# An antibody Fv against a Bacteroidota helix-turn-helix regulator

The surface covered by the binder had two main parts: a helical face mixing hydrophobic and polar side chains, with a lysine-bearing loop nearby, and a glutamate-rich C-terminal tail. The target was a helix-turn-helix transcriptional regulator from Bacteroidota, possibly a single domain of it. All structures and binding effects described here were computed, and none was measured.

Target sequence: MSLSKSPLELYIIEAVKNKRKKLKKSQEDIAKVLGVTVGYIGQIESKKLKSMYSYNQLNELAKYFKCSPKDFMPEEPVEE

Starting Fv: VH: EVQLVESGGGLVQPGGSLRLSCAASGLTISKHNIRWVRQAPGKGLEWVSLIRWNGNTNYADSVKGRFIISRHNSKNILYLQMNSLRAEDTAVYFCARGSVYTSKAVWGQGTAVTVSA VL: DIQLTQSPSFLSASVGDRVTITCRASQGIILFIAWYQQKPGRAPKLLIYANDILASGVPSRFSGSGSGTVFTLTISSLQPEDFATYYCQQDKRGRTTFGQGTKLEIK

Predicted complex (target, then binder):
């Protein structure tokens, strides 16, 4: 079965999603932060679609969540 | 086809030592994170040890100081040196490659270790 | 270490039934879990990775869901070959934890 996201991309979207949910923020909340539609955030969080955060968007989310951009990255290279 | 084959299990007395081997084919052990996982009779899975692609290692608290994971890269063999063995180390020992975010899990069929007087 | 508690530990069901197994973390947020099936005398077989992605060759009646602290494995219509023990797994900072297992038996 073919996925549209790499293992690293899967890690990053899950890390952002968990941080968002821990802070009780909706997809709409982060869509506003990034200046995109809520539908686009939904596409990014989908494991079967190619839409993905840019590096600059991850930096903006780190500011919003008051964390480091590295908090979205695995501590080691992902296997695959 | 990718395979992991464990060997070296057997009967050993408490306080004894045993060295398990895991021979790999179809994958290069030094490029992956490889684990030892054990399963006592009738019990669940218990992680024992990890060696990473970069050579760094981790151990479960229950075996730390007694067990040593290592590998021989040119032979493509993973080892588990088990020292100061106890009855509670009795289990089938598996070597396994894979992680929770990748589809490429490979497990051996296991080798049985019995620690009994 | 994060402890994973599976519910139920034991389940009796009939062919054709829908079953759900839950895996709950003791603390913290888990980004990813995997689900394994194990039959007696055999090595574990990967069913689901990354919470909800079906491993190659696994029938579509298996599905996963959940995030954060609670995850589920669902079998939509139980088949005779599905009677086995099921484990969830997490990895964090080089340390692996398995749930205690759920034994699924034929009623």
């Amino acid at each position: 079965m073919s996925l549209s996201k790499s293992p690293l991309e899967l890690y990053i979207i899950e890390a952002v999603k968990n941080k968002r949910k821990k802070l009780k923020k909706s997809q709409e909340d982060i869509a506003k932060v990034l200046g995109v539609t809520v539908g686009y955030i939904g596409q990014i969080e989908s494991k079967k679609l190619k839409s993905m955060y840019s590096y600059n968007q991850l930096n903006e989310l780190a500011k919003y969540f008051k964390c480091s951009p590295k908090d979205f990255m695995p501590e080691e290279p992902v296997e695959e | 086809e990718v395979q992991l084959v464990e060997s070296g299990g057997g009967l050993v007395q408490p306080g004894g030592s045993l060295r398990l081997s895991c021979a790999a084919s179809g994958l290069t052990i030094s490029k992956h994170n490889i684990r030892w996982v054990r399963q006592a009779p009738g019990k669940g899975l218990e992680w024992v040890s990890l060696i990473r692609w970069n050579g760094n290692t981790n151990y479960a608290d229950s075996v730390k100081g007694r067990f040593i994971i290592s590998r021989h890269n040119s032979k493509n063999i993973l080892y588990l040196q088990m020292n100061s063995l106890r009855a509670e180390d009795t289990a089938v020992y598996f070597c396994a490659r894979g992680s929770v975010y990748t589809s490429k899990a490979v497990w051996g069929q296991g080798t049985a270790v019995t620690v009994s007087a | 270490d994060i402890q994973l508690t599976q519910s139920p530990s034991f389940l009796s069901a009939s062919v054709g039934d829908r079953v759900t197994i839950t895996c709950r973390a003791s603390q913290g947020i888990i980004l990813f879990i995997a689900w394994y099936q194990q039959k007696p005398g055999r090595a574990p077989k990967l069913l689901i990775y990354a919470n909800d992605i079906l491993a190659s060759g696994v029938p579509s009646r298996f599905s996963g869901s959940g995030s954060g602290t609670v995850f589920t494995l669902t079998i939509s219509s139980l088949q005779p070959e599905d009677f086995a023990t099921y484990y969830c797994q997490q990895d964090k900072r080089g340390r692996t934890t398995f749930g205690q297992g759920t034994k699924l038996e034929i009623k």

Numbering runs sequentially along each chain. Binder residues are marked heavy or light, and all others belong to the target. Each mutant was made from the best design so far, the incumbent, and compared with it.

## The light-chain edge and the acidic tail

The first mutant carried light I53->V, in CDR-L2, where isoleucine packed against L3 and K47. Predicted affinity stayed about the same, and the starting design remained the incumbent. Valine reached both partners, suggesting that the extra carbon mattered little.

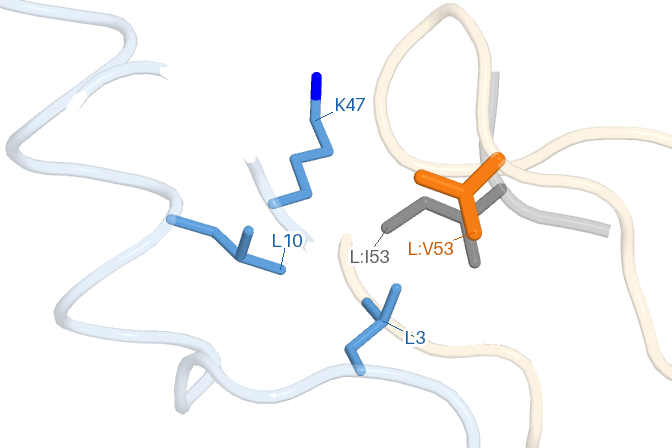
Light I53->V near L3, L10 and K47, with the old side chain gray, the new one orange and target residues blue. Each close-up shows one of several predicted models, with close polar atoms joined by dashes; the description keeps to bonds found in a majority of the models.

Heavy N33->Y replaced a CDR-H1 asparagine that lay against E79 and hydrogen-bonded to it, partly through backbone. According to the prediction, the edit made the binder better at holding the target, and this mutant became the incumbent. Tyrosine gave up those bonds but still packed on E79, while bonding to E76 and the P77 backbone. Its longer reach probably secured more of the tail. Elsewhere, heavy R97 gained a bond to the E80 backbone.

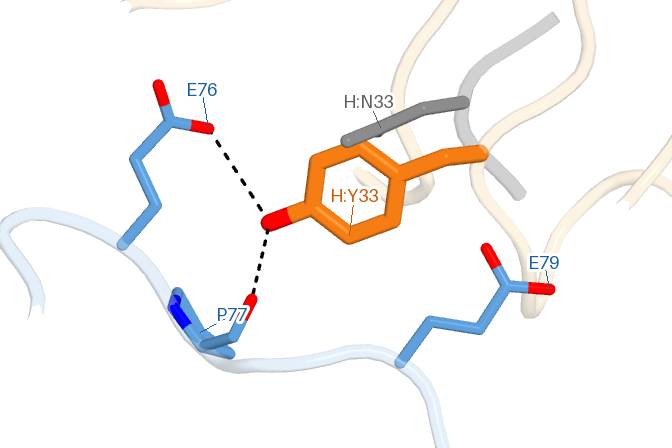
Heavy N33->Y beside E76, P77 and E79.

Heavy W53->M changed the CDR-H2 tryptophan resting on P77. Judged against the incumbent, it conferred diminished predicted binding. Methionine still touched P77, but a flexible chain may be a poor substitute for the flat aromatic face on which proline rings often stack.

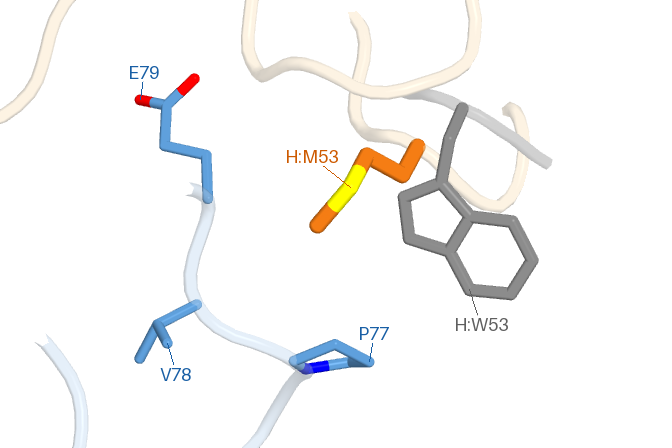
Heavy W53->M with P77, V78 and E79.

Next door, heavy R52->Y removed an arginine that packed on E76 and formed a salt bridge with it. Predicted affinity went down. Tyrosine packed on E76 and hydrogen-bonded to it, while heavy Y33 lost its own bond to that glutamate. A neutral donor apparently could not replace the positive charge.

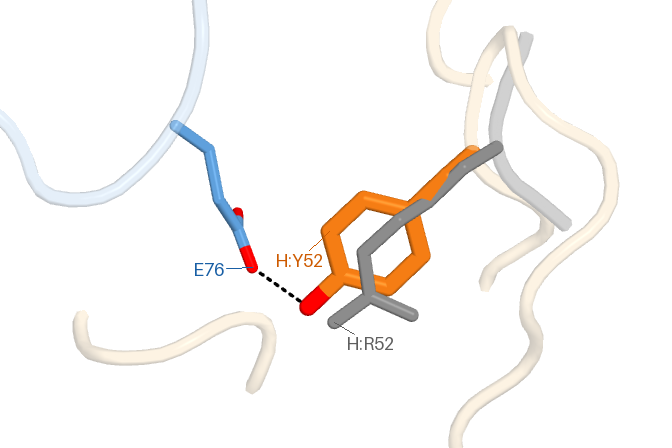
Heavy R52->Y facing E76.

Light I53->V was then tried in the heavy Y33 background, where isoleucine touched L10 as well as L3 and K47. The prediction left the binder no better or worse at holding the target. Valine lost only L10, evidently a dispensable contact here.

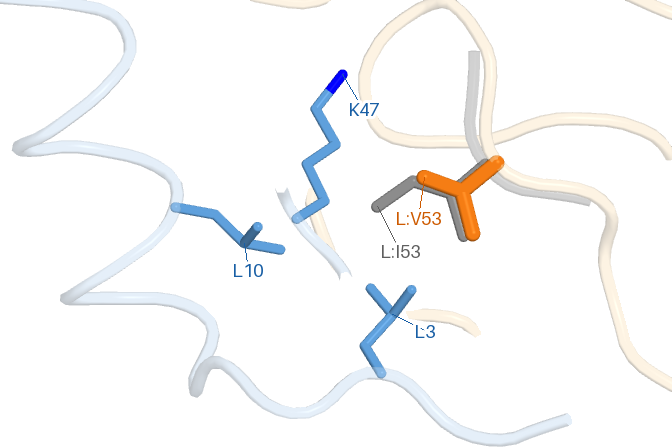
Light I53->V among L3, L10 and K47.

Heavy S99->F enlarged a CDR-H3 serine that merely grazed E79. Against the incumbent, it conferred no clear change in modelled binding. The ring scarcely met E79 either, and neighboring contacts were both gained and lost, so the added bulk seemed to find no useful surface.

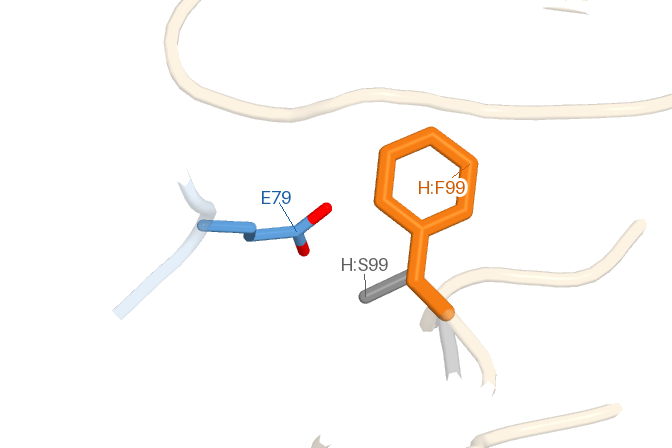
Heavy S99->F near E79.

The next mutant paired heavy Y33->F with light A50->E. The tyrosine had engaged E76, P77 and E79, while the CDR-L2 alanine had a backbone hydrogen bond with K47. Predicted affinity fell sharply, and no reliable bound arrangement emerged. Losing the hydroxyl could have released the tail, and adding a carboxylate could have crowded the interface or repelled E14, but the two effects could not be separated.

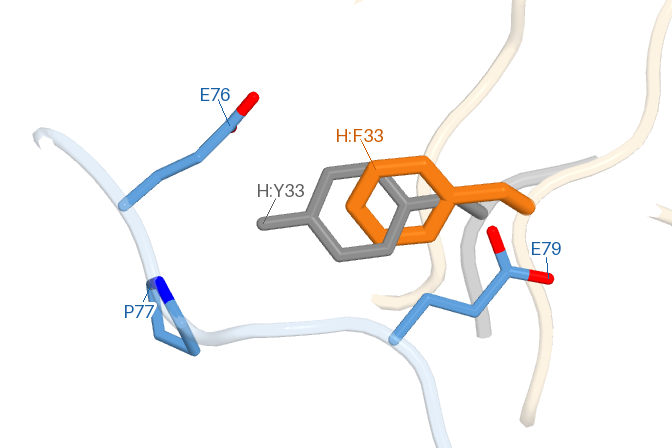
Heavy Y33->F, one edit of the pair, with E76, P77 and E79.

Heavy Y33->T changed the same tail-binding tyrosine alone. According to the prediction, it made the binder far worse at holding the target. Threonine hydrogen-bonded to E79 much as the original asparagine had, but reached neither E76 nor P77. A hydroxyl on a short side chain was apparently not enough.

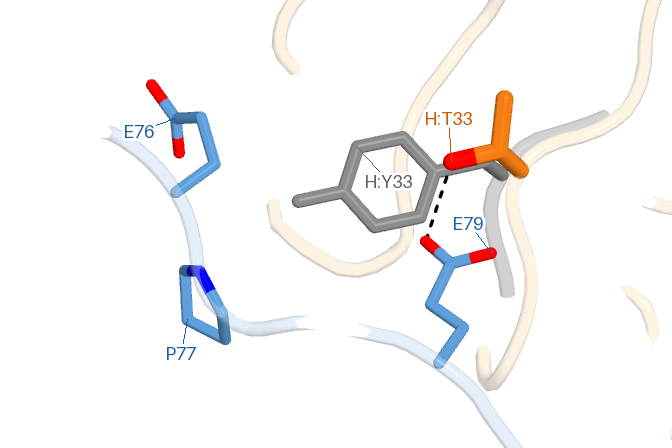
Heavy Y33->T alongside E76, P77 and E79.

## Around the rim of the interface

Light Y49->F removed the hydroxyl from a framework tyrosine lying against L3. Compared with the incumbent, predicted binding was essentially unchanged. Phenylalanine kept the contact, which presumably depended on the ring.

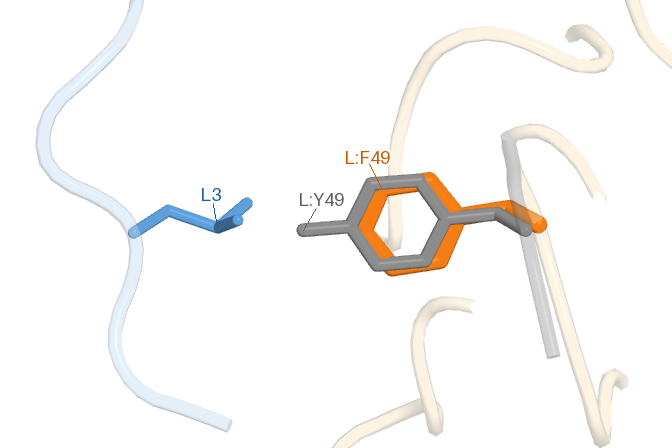
Light Y49->F against L3.

Heavy Y101->L came together with light D52->S. The CDR-H3 tyrosine had packed on Y11 and V78, and the CDR-L2 aspartate had formed a salt bridge with K47. Predicted affinity held about level. Leucine covered the same residues and serine hydrogen-bonded to K47, so each may have been an adequate substitute, although opposing effects could have cancelled.

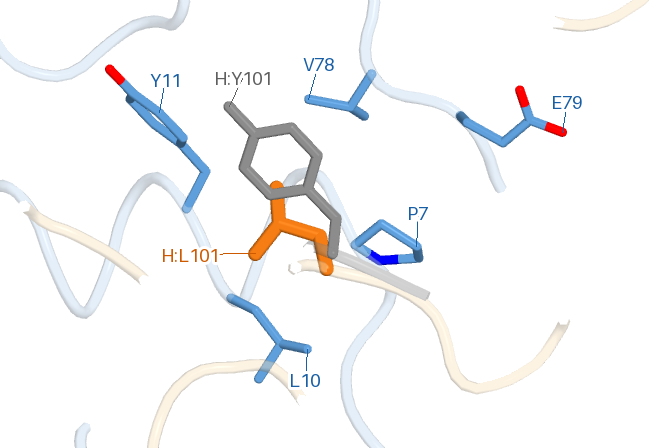
Heavy Y101->L, one edit of the pair, with P7, L10, Y11, V78 and E79.

Light I29->T altered a CDR-L1 isoleucine that by now only brushed N18. The modelled binder was no better or worse at holding the target. Threonine made no lasting contact, and there had probably been little to lose.

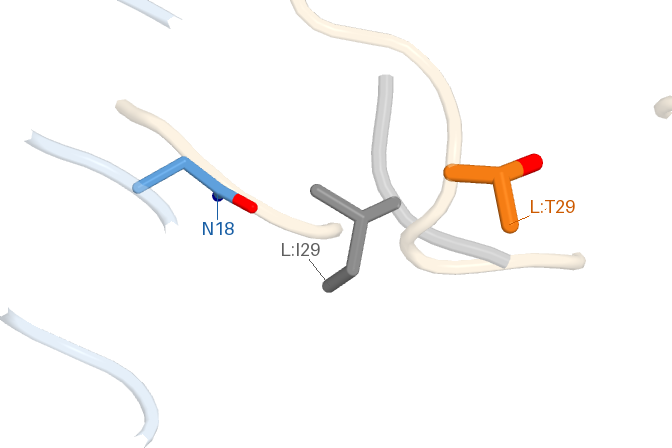
Light I29->T near N18.

Light G94->S added a side chain to a CDR-L3 glycine in faint contact with E76. Relative to the incumbent, it conferred diminished predicted binding. Serine gained a hydrogen bond to E76, so the contacts did not explain the loss. The loop may have needed glycine's backbone freedom.

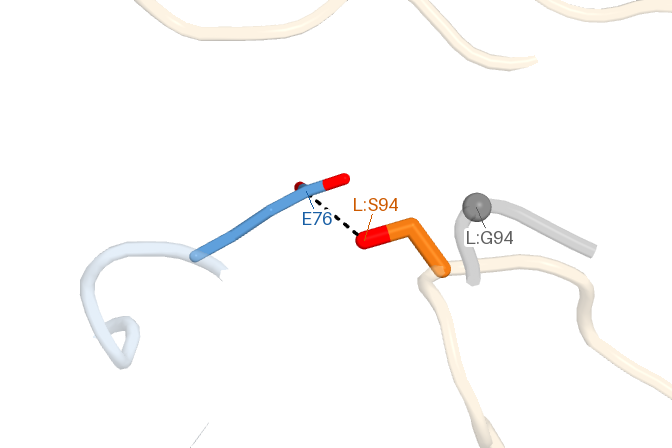
Light G94->S beside E76.

Heavy H32->P replaced a CDR-H1 histidine that hardly reached E79. Predicted affinity declined. Proline was just as marginal a contact, but heavy W53 gained packing on E76 and heavy R97 lost its bond to the E80 backbone. The rigid residue may have shifted how the loops received the tail.

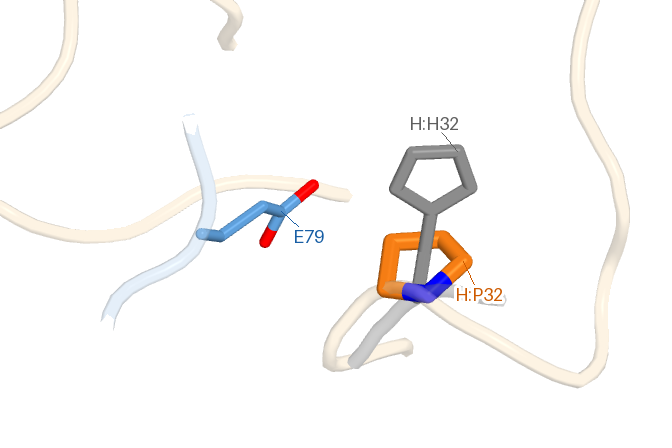
Heavy H32->P near E79.

## The helical face

Heavy Y101->S was combined with light F32->L. The tyrosine had lain on Y11 and V78, and the CDR-L1 phenylalanine on L10, Y11 and E14. According to the prediction, the pair made the binder better at holding the target, and both edits entered the incumbent. Serine touched P7, while leucine kept Y11 and E14. Light N51 regained a hydrogen bond to E14, and light G28 made a backbone bond with K22. Smaller side chains may have let the helix settle more favorably, but neither edit could be credited alone.

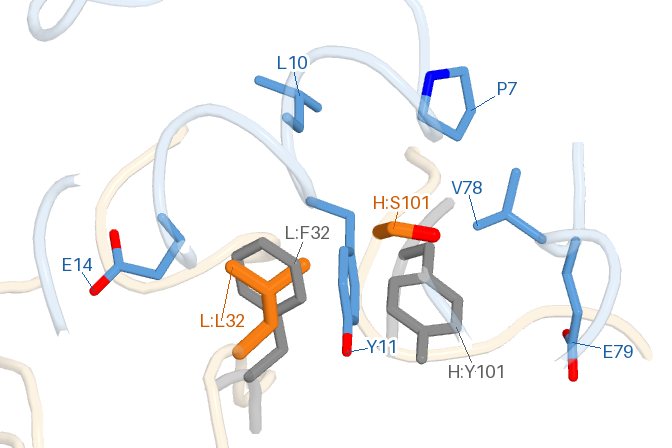
Heavy Y101->S and light F32->L with P7, L10, Y11, E14, V78 and E79.

Light L31->I changed a CDR-L1 leucine spanning Y11, E14, A15 and N18. Judged against the incumbent, it conferred improved predicted binding and was carried forward. Isoleucine touched the same residues, so its earlier branch point may simply have fitted the helix better. Nearby, light N51 gained packing on E14, although the bond between light G28 and K22 disappeared.

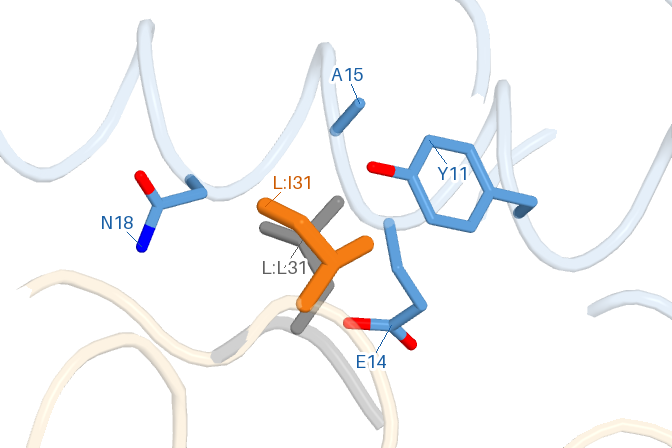
Light L31->I across Y11, E14, A15 and N18.

Light I29->L revisited the isoleucine at the fringe of N18. Predicted affinity stayed about the same. Leucine made equally slight contact, consistent with a peripheral position.

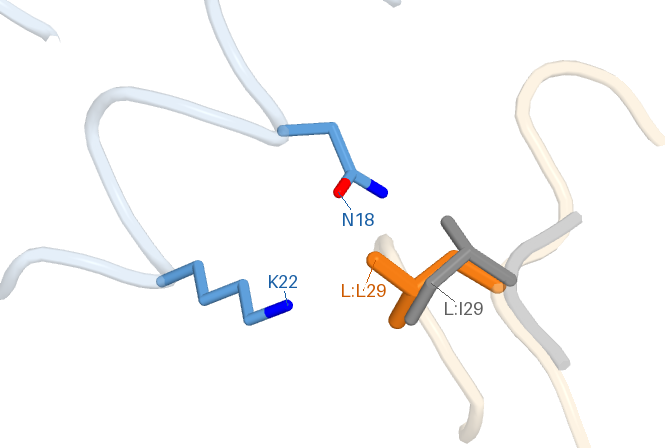
Light I29->L near N18 and K22.

Light I29->N put an amide in place of that same loosely contacting isoleucine. The prediction made the binder neither better nor worse at holding the target, and the incumbent stood. Asparagine did pack on N18, but this position seemed indifferent to every replacement tried.

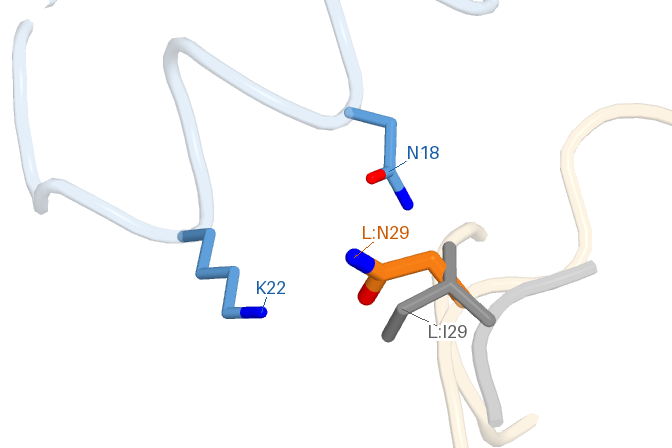
Light I29->N with N18 and K22.

## The interface as a whole

The best design was the light L31->I mutant, which also carried heavy N33->Y, heavy Y101->S and light F32->L. Its predicted binding was far better than that of the starting Fv, and its interface was modelled with confidence.

Final Fv: VH: EVQLVESGGGLVQPGGSLRLSCAASGLTISKHYIRWVRQAPGKGLEWVSLIRWNGNTNYADSVKGRFIISRHNSKNILYLQMNSLRAEDTAVYFCARGSVSTSKAVWGQGTAVTVSA VL: DIQLTQSPSFLSASVGDRVTITCRASQGIIILIAWYQQKPGRAPKLLIYANDILASGVPSRFSGSGSGTVFTLTISSLQPEDFATYYCQQDKRGRTTFGQGTKLEIK

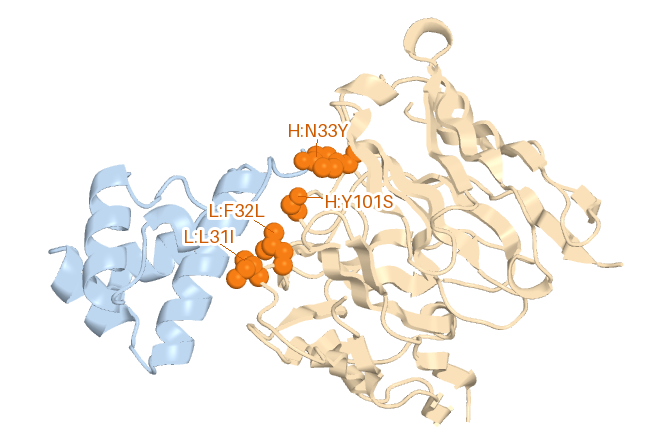
The whole final complex, with the target pale blue, the binder pale orange and side chains that differ from the start as orange spheres.

Along the acidic tail, the predictions favored a long aromatic hydrogen-bond donor at heavy 33, with tyrosine spanning E76, P77 and E79. They also favored a positive charge at heavy 52 for E76 and a broad ring at heavy 53 for P77. Heavy R35 and light R93 supplied further salt bridges to E79 and E75, though neither was edited.

On the helix, the predictions favored isoleucine at light 31 and, as a pair, leucine at light 32 with serine at heavy 101. Light 29, 49 and 53 tolerated the replacements tried. The changes to avoid, by these predictions, were a short side chain at heavy 33, loss of the heavy 52 charge or heavy 53 ring, proline at heavy 32, serine at light 94, and heavy Y33->F combined with light A50->E.